Designing a nanobody against a Bacteroidota DUF721 domain-containing protein

Target sequence: MEKKKPTKMDKGMIISAIRLGFGEDVYKQYVEKEIAYSILPEILGPMVCRYIAEVKNRDGKLTIKITSGALKSNLIMQKNVLIIKINEKIGSKFVRDIVFL

Starting nanobody, numbered sequentially along the chain: QVQLQESGGGLVQAGGSLRVSCAASGRTFGINTMAWFRQAPGKEREFLAAMNRDRSTQYGDSVRGRFTISRDYAKNSVDLQLDGLRPEDTAVYYCAASYPLIILVGAEFYDYWGQGTQVTVSS

Computed backbone of the complex, before any changes:
């Protein structure tokens, strides 16, 4: 059986290449931006992401500022699910915890 | 354009069971969560159950253990088995669908809605 031919690198492959090629500081900055501008929109969709004002990462602890109380309550209740889905997209256990503001 | 069509509503005696079904048609790409809500007269829409594309589920507290959600991926449909029905379960039951890959509890997070099917539970 012929293996499926990839048409482009996935996020995990790109992230790994950046870490190996550019080191930890560039890698962490890249992953933070990927979470904010690509990964969260893929998980939540662009409409829901309008309620996300800020995403910051400090050593795997994300701070996410949310402008909707209803969305904030939903995400607090499903914090572990969100962590798992973010890390699946990254390809590693990069995010350890999330604080919602 | 996504169209949702509920079926299976009707009149049932207290203690009885009913199965409501929701078929999705149209451009269903991008739908990742299908859910059931209900609305009784004079009340807000109440979240009952949802299933995400990854097979995770969530139930509202009032129906946990009595209602069971299932999804037929080949038919693009979602069913809700209503067991142990009580008169307070009388409502219009709505199918809803949304984009997020996680289950959000709140009518405001669902983009597509069916017309509803009436479930009436007599004493």
């Amino acid at each position: 059986m012929e293996k499926k031919k990839p048409t482009k690198m996935d996020k995990g492959m790109i992230i790994s290449a950046i870490r190996l090629g550019f080191g930890e500081d560039v890698y962490k900055q890249y992953v933070e931006k990927e979470i904010a501008y690509s990964i969260l929109p893929e998980i939540l969709g662009p409409m829901v992401c309008r309620y996300i004002a800020e995403v910051k990462n400090r050593d795997g602890k994300l701070t996410i500022k949310i402008t909707s109380g209803a969305l904030k309550s939903n995400l607090i209740m499903q914090k572990n699910v969100l962590i798992i889905k973010i890390n699946e997209k990254i390809g590693s256990k990069f995010v350890r915890d999330i604080v919602f503001l | 354009q996504v169209q949702l069509q509920e079926s299976g509503g009707g009149l049932v005696q207290a203690g009885g069971s009913l199965r409501v079904s929701c078929a999705a048609s149209g451009r269903t790409f991008g739908i990742n969560t299908m859910a059931w809500f209900r609305q009784a007269p004079g009340k807000e829409r109440e979240f009952l159950a949802a299933m995400n594309r990854d097979r995770s589920t969530q139930y509202g507290d009032s129906v946990r253990g009595r209602f069971t959600i299932s999804r037929d991926y080949a038919k693009n449909s979602v069913d809700l088995q209503l067991d142990g029905l009580r008169p307070e379960d009388t409502a219009v039951y709505y199918c809803a669908a949304s984009y997020p890959l996680i289950i959000l509890v709140g009518a405001e997070f669902y983009d597509y809605w069916g017309q509803g099917t009436q479930v009436t539970v007599s004493s």

All structures and binding effects described here are computed rather than measured.

1. L104M and its predicted consequence for complex formation: a large loss. In the binder's CDR3 loop, L104 rests against the helical target residues V48, L71 and N74. Methionine reaches L71 and N74 but misses V48, although the backbone of binder I103 gains a hydrogen bond to target N74. Branched leucine probably fills this site better than a slender, flexible chain. The starting design remains the running best.

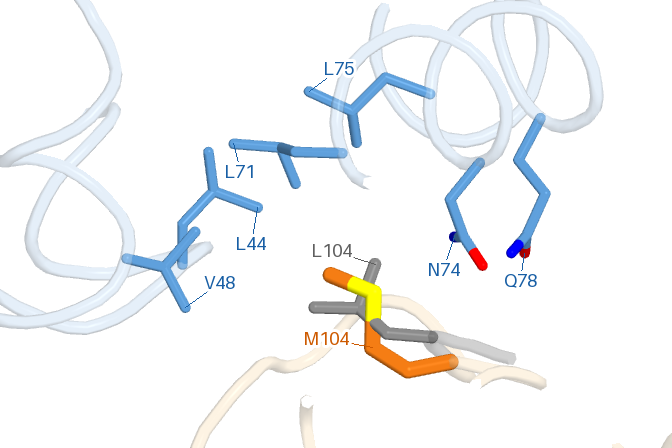
L104M near target V48, L71 and N74, with the old side chain in gray, the new one in orange and target residues in blue. These views use one predicted model apiece and draw its polar contacts as dashes; the discussion ignores those that don't recur across predictions.

2. In the prediction, the P100L variant binds the target less strongly than the running best. Proline and leucine at this CDR3 position both lie against target L44, so the contacts do not explain the decline. The larger side chain brings no new partner and may be harder for the loop to accommodate. P100 stays.

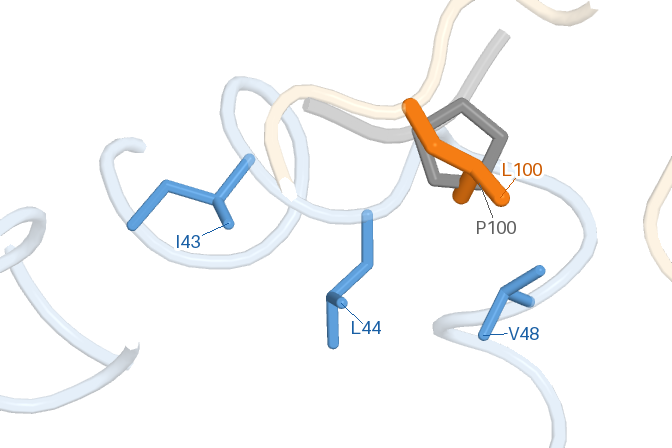
P100L beside target I43, L44 and V48.

3. For the P100E variant, the predicted affinity declines. Glutamate keeps the contact with target L44 and extends to V48, while the backbone of binder L101 gains a hydrogen bond to target K85. The cost of placing a charge beside hydrophobic side chains may outweigh these additions. The substitution is dropped.

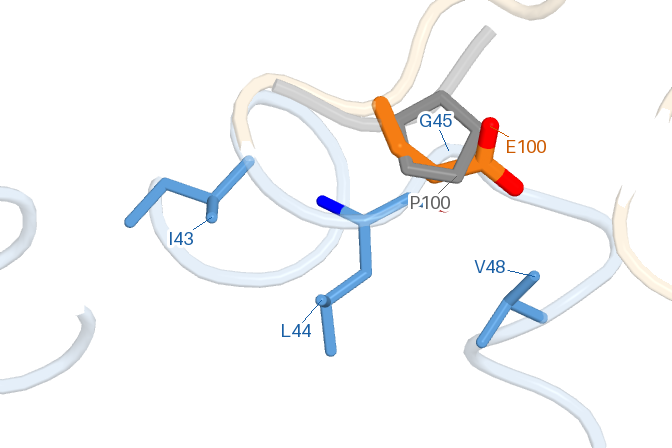
P100E with target I43, L44, G45 and V48.

4. The model suggests that L101R/F109P greatly loosens binding relative to the running best. Binder L101 had rested on target I43 and shared a backbone-to-backbone hydrogen bond with it, while binder F109, farther along CDR3, covered target A70 and L71. The variant cannot be placed reliably on the target. Either a charge at a hydrophobic contact or a backbone-constraining proline could be responsible, and neither is kept.

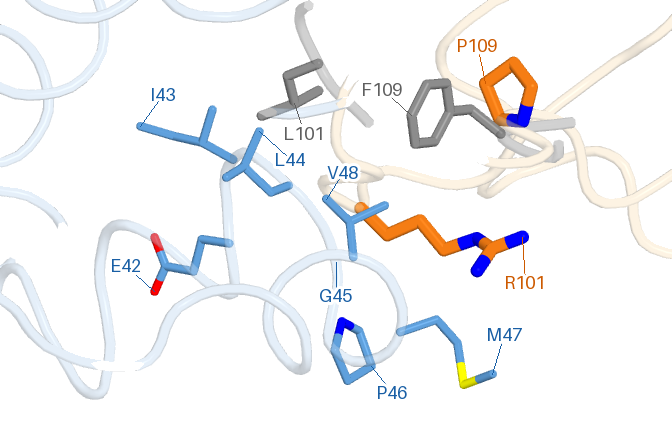
L101R/F109P laid onto the earlier design's pose, near target residues E42 through V48.

5. P100S/Y110F and its computed effect on complex formation: a gain. Serine touches target L44 as proline did. Binder Y110 had no persistent contact with the target, and phenylalanine only grazes target M47. With so little change in contacts, the benefit may come from a freer backbone at 100, a less polar ring at 110, or both. This variant becomes the running best.

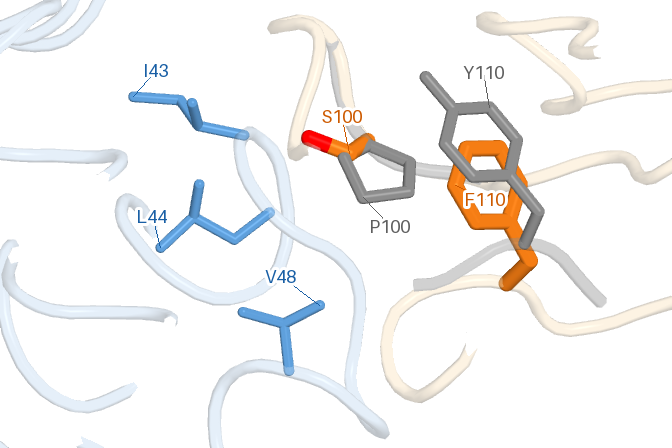
P100S/Y110F, with target I43, L44 and V48 drawn.

6. The F109Y/D111G variant is expected to bind far less strongly than the running best. In that design, binder F109 lies against target V48, Y51, A70 and L71. Tyrosine forms a hydrogen bond to the backbone of target L71 but loses Y51 and A70. Glycine at 111 brushes target M47, as aspartate did. The hydroxyl may displace the ring from its hydrophobic seat, or glycine may slacken the loop. Both substitutions are discarded.

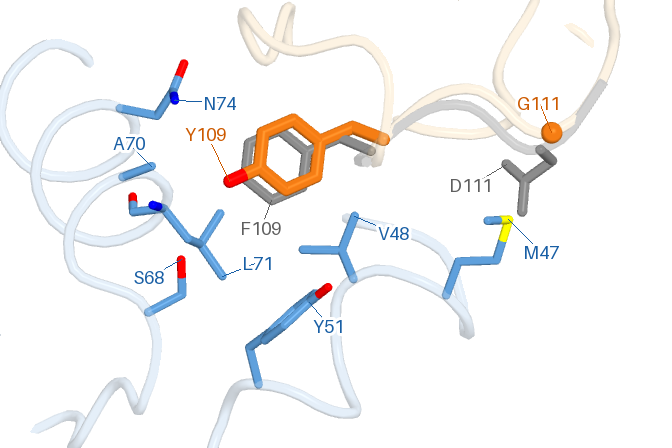
F109Y/D111G among target M47, V48, Y51, A70 and L71.

7. For the S100E/L104V variant, the modeled affinity falls sharply. No dependable binding arrangement emerges to replace the contacts of binder S100 with target L44 and of binder L104 with target V48, L71 and N74. Glutamate was already unfavorable in variant 3, and valine may be too short to span the leucine's site, but their shares of the loss cannot be separated. The running best stands.

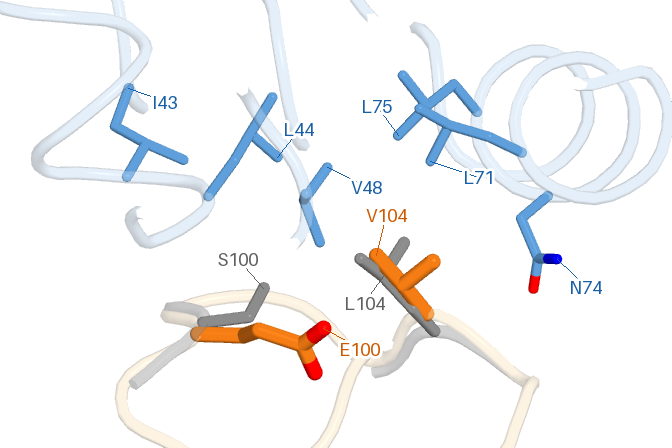
S100E/L104V with target L44, V48, L71 and N74.

8. The modeled complex suggests that L101I/I103Y weakens binding greatly. Isoleucine at 101 preserves the contacts with target I43 and K85 and the backbone hydrogen bond to I43. Tyrosine at 103 preserves the backbone hydrogen bond to target Q78. Between them, however, binder I102 loses contact with target K85. That small change hardly explains so large a loss, though altered branching or bulk may strain the loop. Neither substitution is retained.

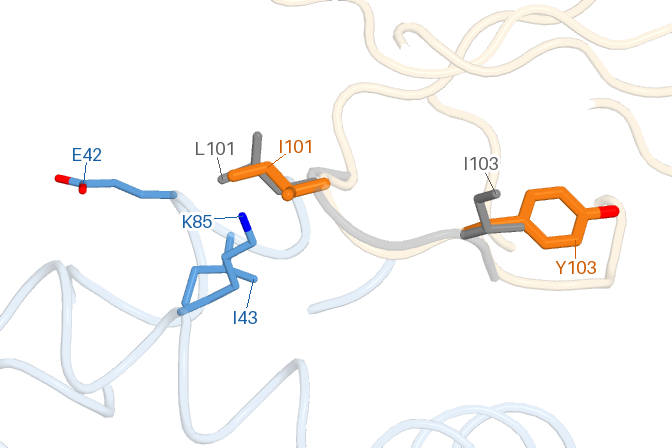
L101I/I103Y near target E42, I43 and K85.

9. D111F and its predicted consequence for binding: essentially no difference. Binder D111 only skims target M47, whereas phenylalanine settles against both M47 and V48. Added hydrophobic contact at what appears to be the edge of the interface thus brings no evident benefit. The running best keeps D111.

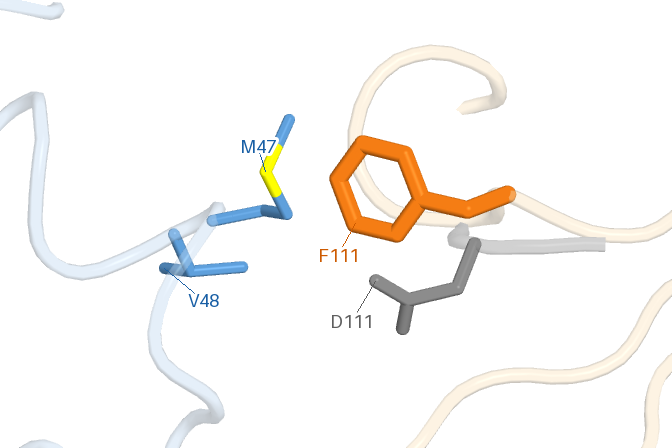
D111F beside target M47 and V48.

10. By computation, the F109M/F110L variant binds much less strongly than the running best. Methionine at 109 holds on to target A70 and L71 but gives up V48 and Y51, and leucine at 110 loses the faint contact with target M47. Replacing both aromatic rings may leave this stretch of CDR3 poorly supported, although neither substitution is tested alone. The pair is set aside.

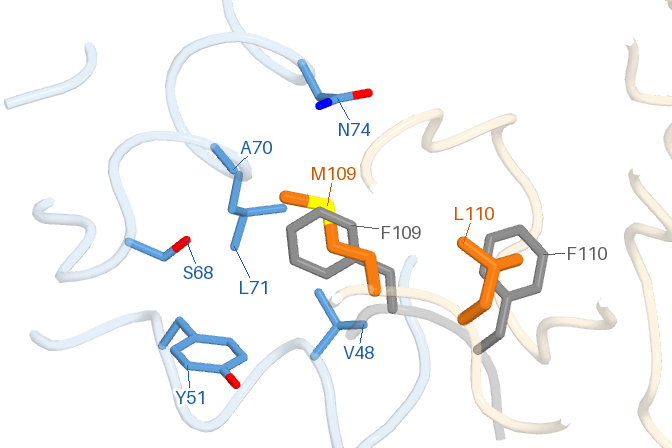
F109M/F110L with target V48, Y51, A70 and L71.

11. For the I102L variant, the predicted affinity improves. Both isomers at this CDR3 position contact target L44, V81 and K85, so the gain is not a matter of new partners. Moving the branch one carbon away from the backbone probably gives a better fit between the target's helices. L102 joins S100 and F110 in the new running best.

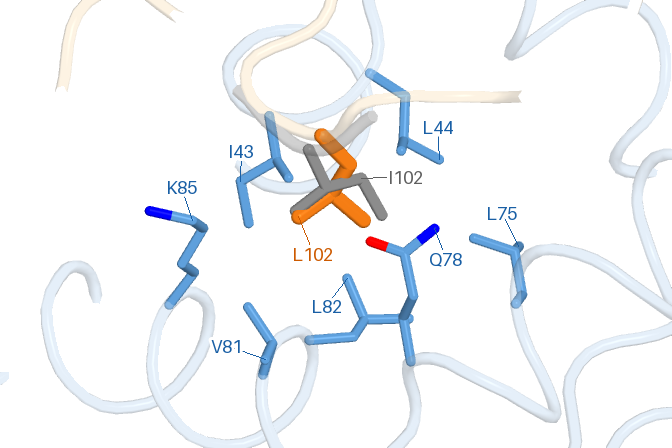
I102L among target L44, V81, K85 and their neighbors.

12. The model suggests that F109L/D111E tightens binding relative to the running best. Leucine at 109 gives up target V48 but retains Y51, A70 and L71. The longer glutamate at 111 makes fuller contact with target M47, and the backbone of binder E108 gains a hydrogen bond to target Y51. A compact leucine may let the loop settle differently, but the credit belongs to the pair. Both substitutions are carried forward.

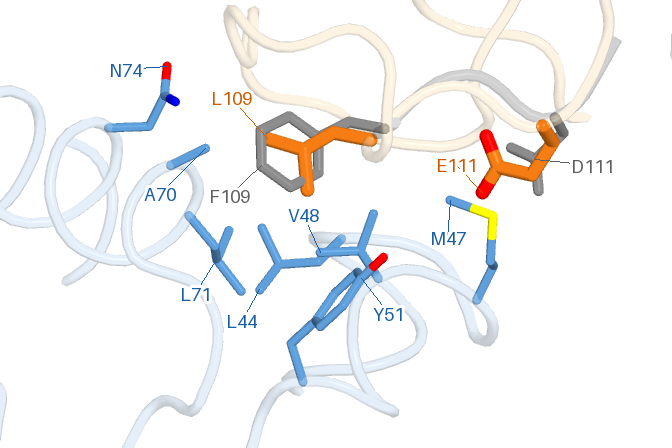
F109L/D111E with target M47, V48, Y51, A70 and L71.

13. L104S/L109T and its computed effect on complex formation: a large loss. The two binder leucines had met target L71, with L104 also touching V48 and N74, and L109 touching Y51 and A70. With small polar residues in their place, the model finds no convincing way to dock the binder, plausibly because much of its hydrophobic contact surface is gone. Both leucines stay.

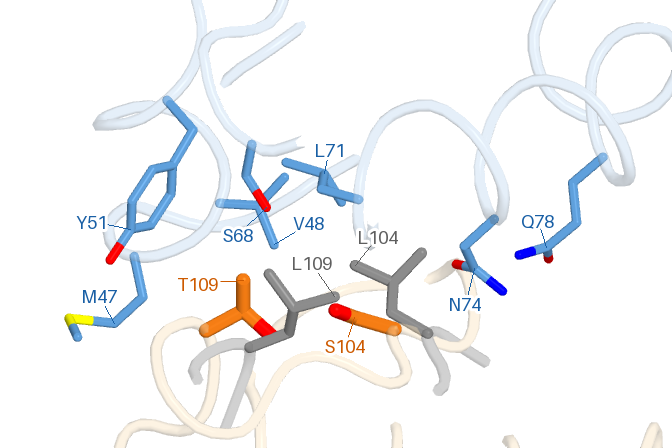
L104S/L109T near target V48, Y51, L71 and N74.

14. The S100D variant is predicted to bind far less strongly than the running best. Serine had rested against target L44, and with aspartate the binder's placement becomes uncertain. Together with the glutamate variants, this single substitution suggests that a negative charge is poorly tolerated beside this hydrophobic part of the target, even on a short side chain. S100 is retained.

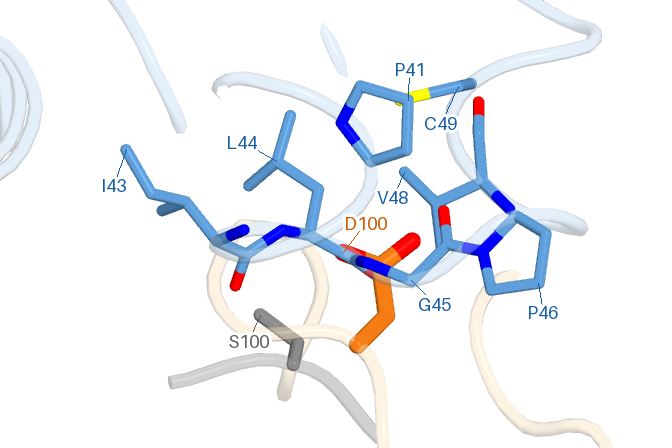
S100D laid onto the earlier design's pose, near target I43, L44, G45 and V48.

15. For the S100L/L102N variant, the computed affinity drops steeply. Binder S100 and L102 had both touched target L44, with L102 also reaching K85, and the variant yields no trustworthy complex. Leucine at 100 was unfavorable in variant 2, and asparagine brings a polar amide to a site that seems to suit hydrocarbon. Either could contribute, and the running best is unchanged.

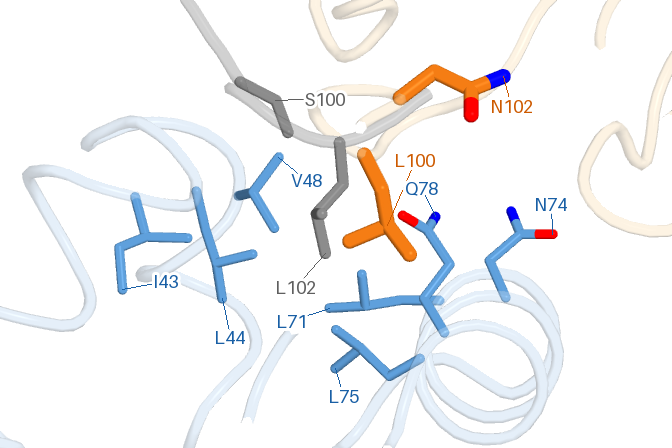
S100L/L102N with target I43, L44, V48 and L75.

16. The modeled complex suggests that S100P/F110Y, which restores two starting residues, loosens binding greatly. Proline touches target V48 as well as L44, and tyrosine still grazes target M47. Binder Y99 gains contact with target L44 and G45 and a hydrogen bond to the backbone of target E42. However, binder L101, L102 and L104 lose their contacts with target I43, L44 and V48, respectively. The loop appears to shift at the expense of its central leucines, so S100 and F110 remain.

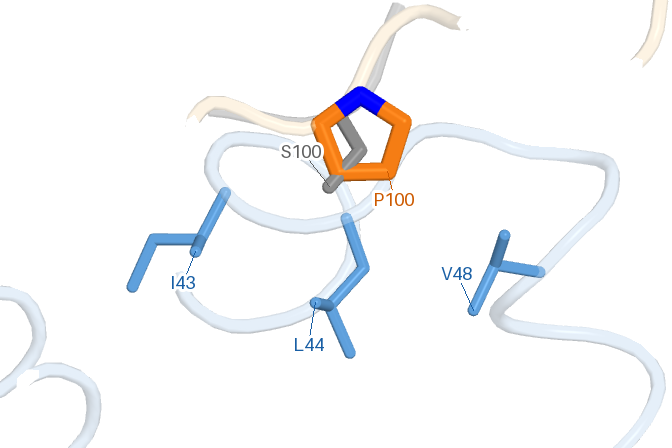
S100P beside target I43, L44 and V48.

17. V105H and its expected consequence for binding: a loss. This CDR3 position forms a hydrogen bond to target N74 through its backbone, and histidine preserves that bond. The contacts leave the decline unexplained, although valine's branched side chain may help hold the loop in shape. V105 stays.

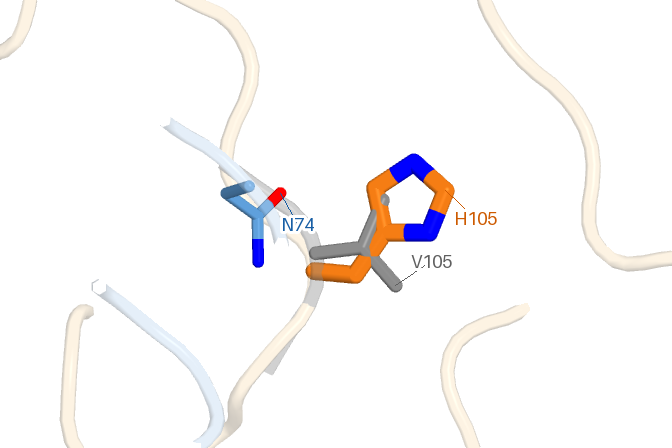
V105H next to target N74.

18. In the prediction, the E108Y variant binds far less strongly than the running best. Binder E108 had formed a backbone hydrogen bond to target Y51. Tyrosine instead lies against target Y51 and S68, with hydrogen bonds to S68 and the backbone of L71. Binder Y99 and L109 gain contact with target P46 and V48, respectively, and binder E111 bonds to the backbone of target M47. Yet binder V105 loses its hydrogen bond to target N74, and L109 leaves target A70. The bulky ring may pry the loop from a more favorable position, and it is not kept.

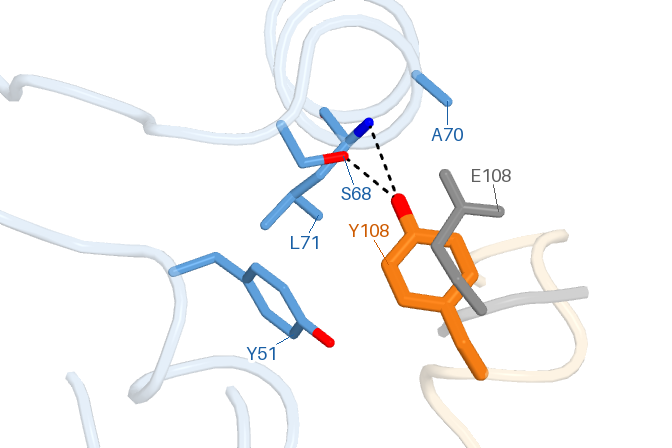
E108Y with target Y51, S68, A70 and L71.

The best design overall is variant 12, which carries P100S/I102L/F109L/Y110F/D111E. It is predicted to bind far more strongly than the starting nanobody, and its interface is modeled with confidence.

Final sequence: QVQLQESGGGLVQAGGSLRVSCAASGRTFGINTMAWFRQAPGKEREFLAAMNRDRSTQYGDSVRGRFTISRDYAKNSVDLQLDGLRPEDTAVYYCAASYSLLILVGAELFEYWGQGTQVTVSS

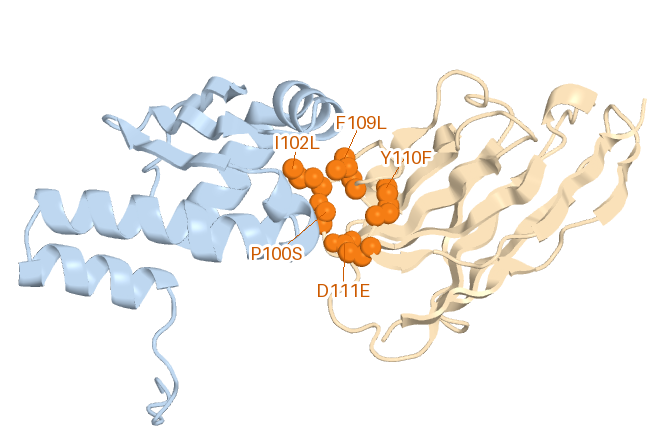
The final complex, with the target in pale blue, the binder in pale orange and side chains that differ from the start as orange spheres.

Against this target, the predictions favor a CDR3 that lays leucines on a largely hydrophobic, helical surface. Binder L101 meets target I43 and K85, L102 meets L44 and K85, L104 meets V48, L71 and N74, and L109 meets Y51, A70 and L71. Shape matters as well as hydrophobicity: leucine outperforms isoleucine at 102 and methionine at 104, while its support at 101 and 109 comes from paired substitutions. The backbones of binder L101, I103, V105 and E108 add hydrogen bonds to target I43, Q78, N74 and Y51, respectively.

Around this core, the predictions favor a small, uncharged serine at binder position 100 together with phenylalanine at 110. Position 111, beside target M47, is more tolerant, with glutamate in the best design. They disfavor acidic or bulky residues at 100, histidine at 105, tyrosine at 108, and variants that put polar or charged side chains in place of the core leucines. Extra contacts are best avoided when they come at the cost of that core or its backbone hydrogen bonds.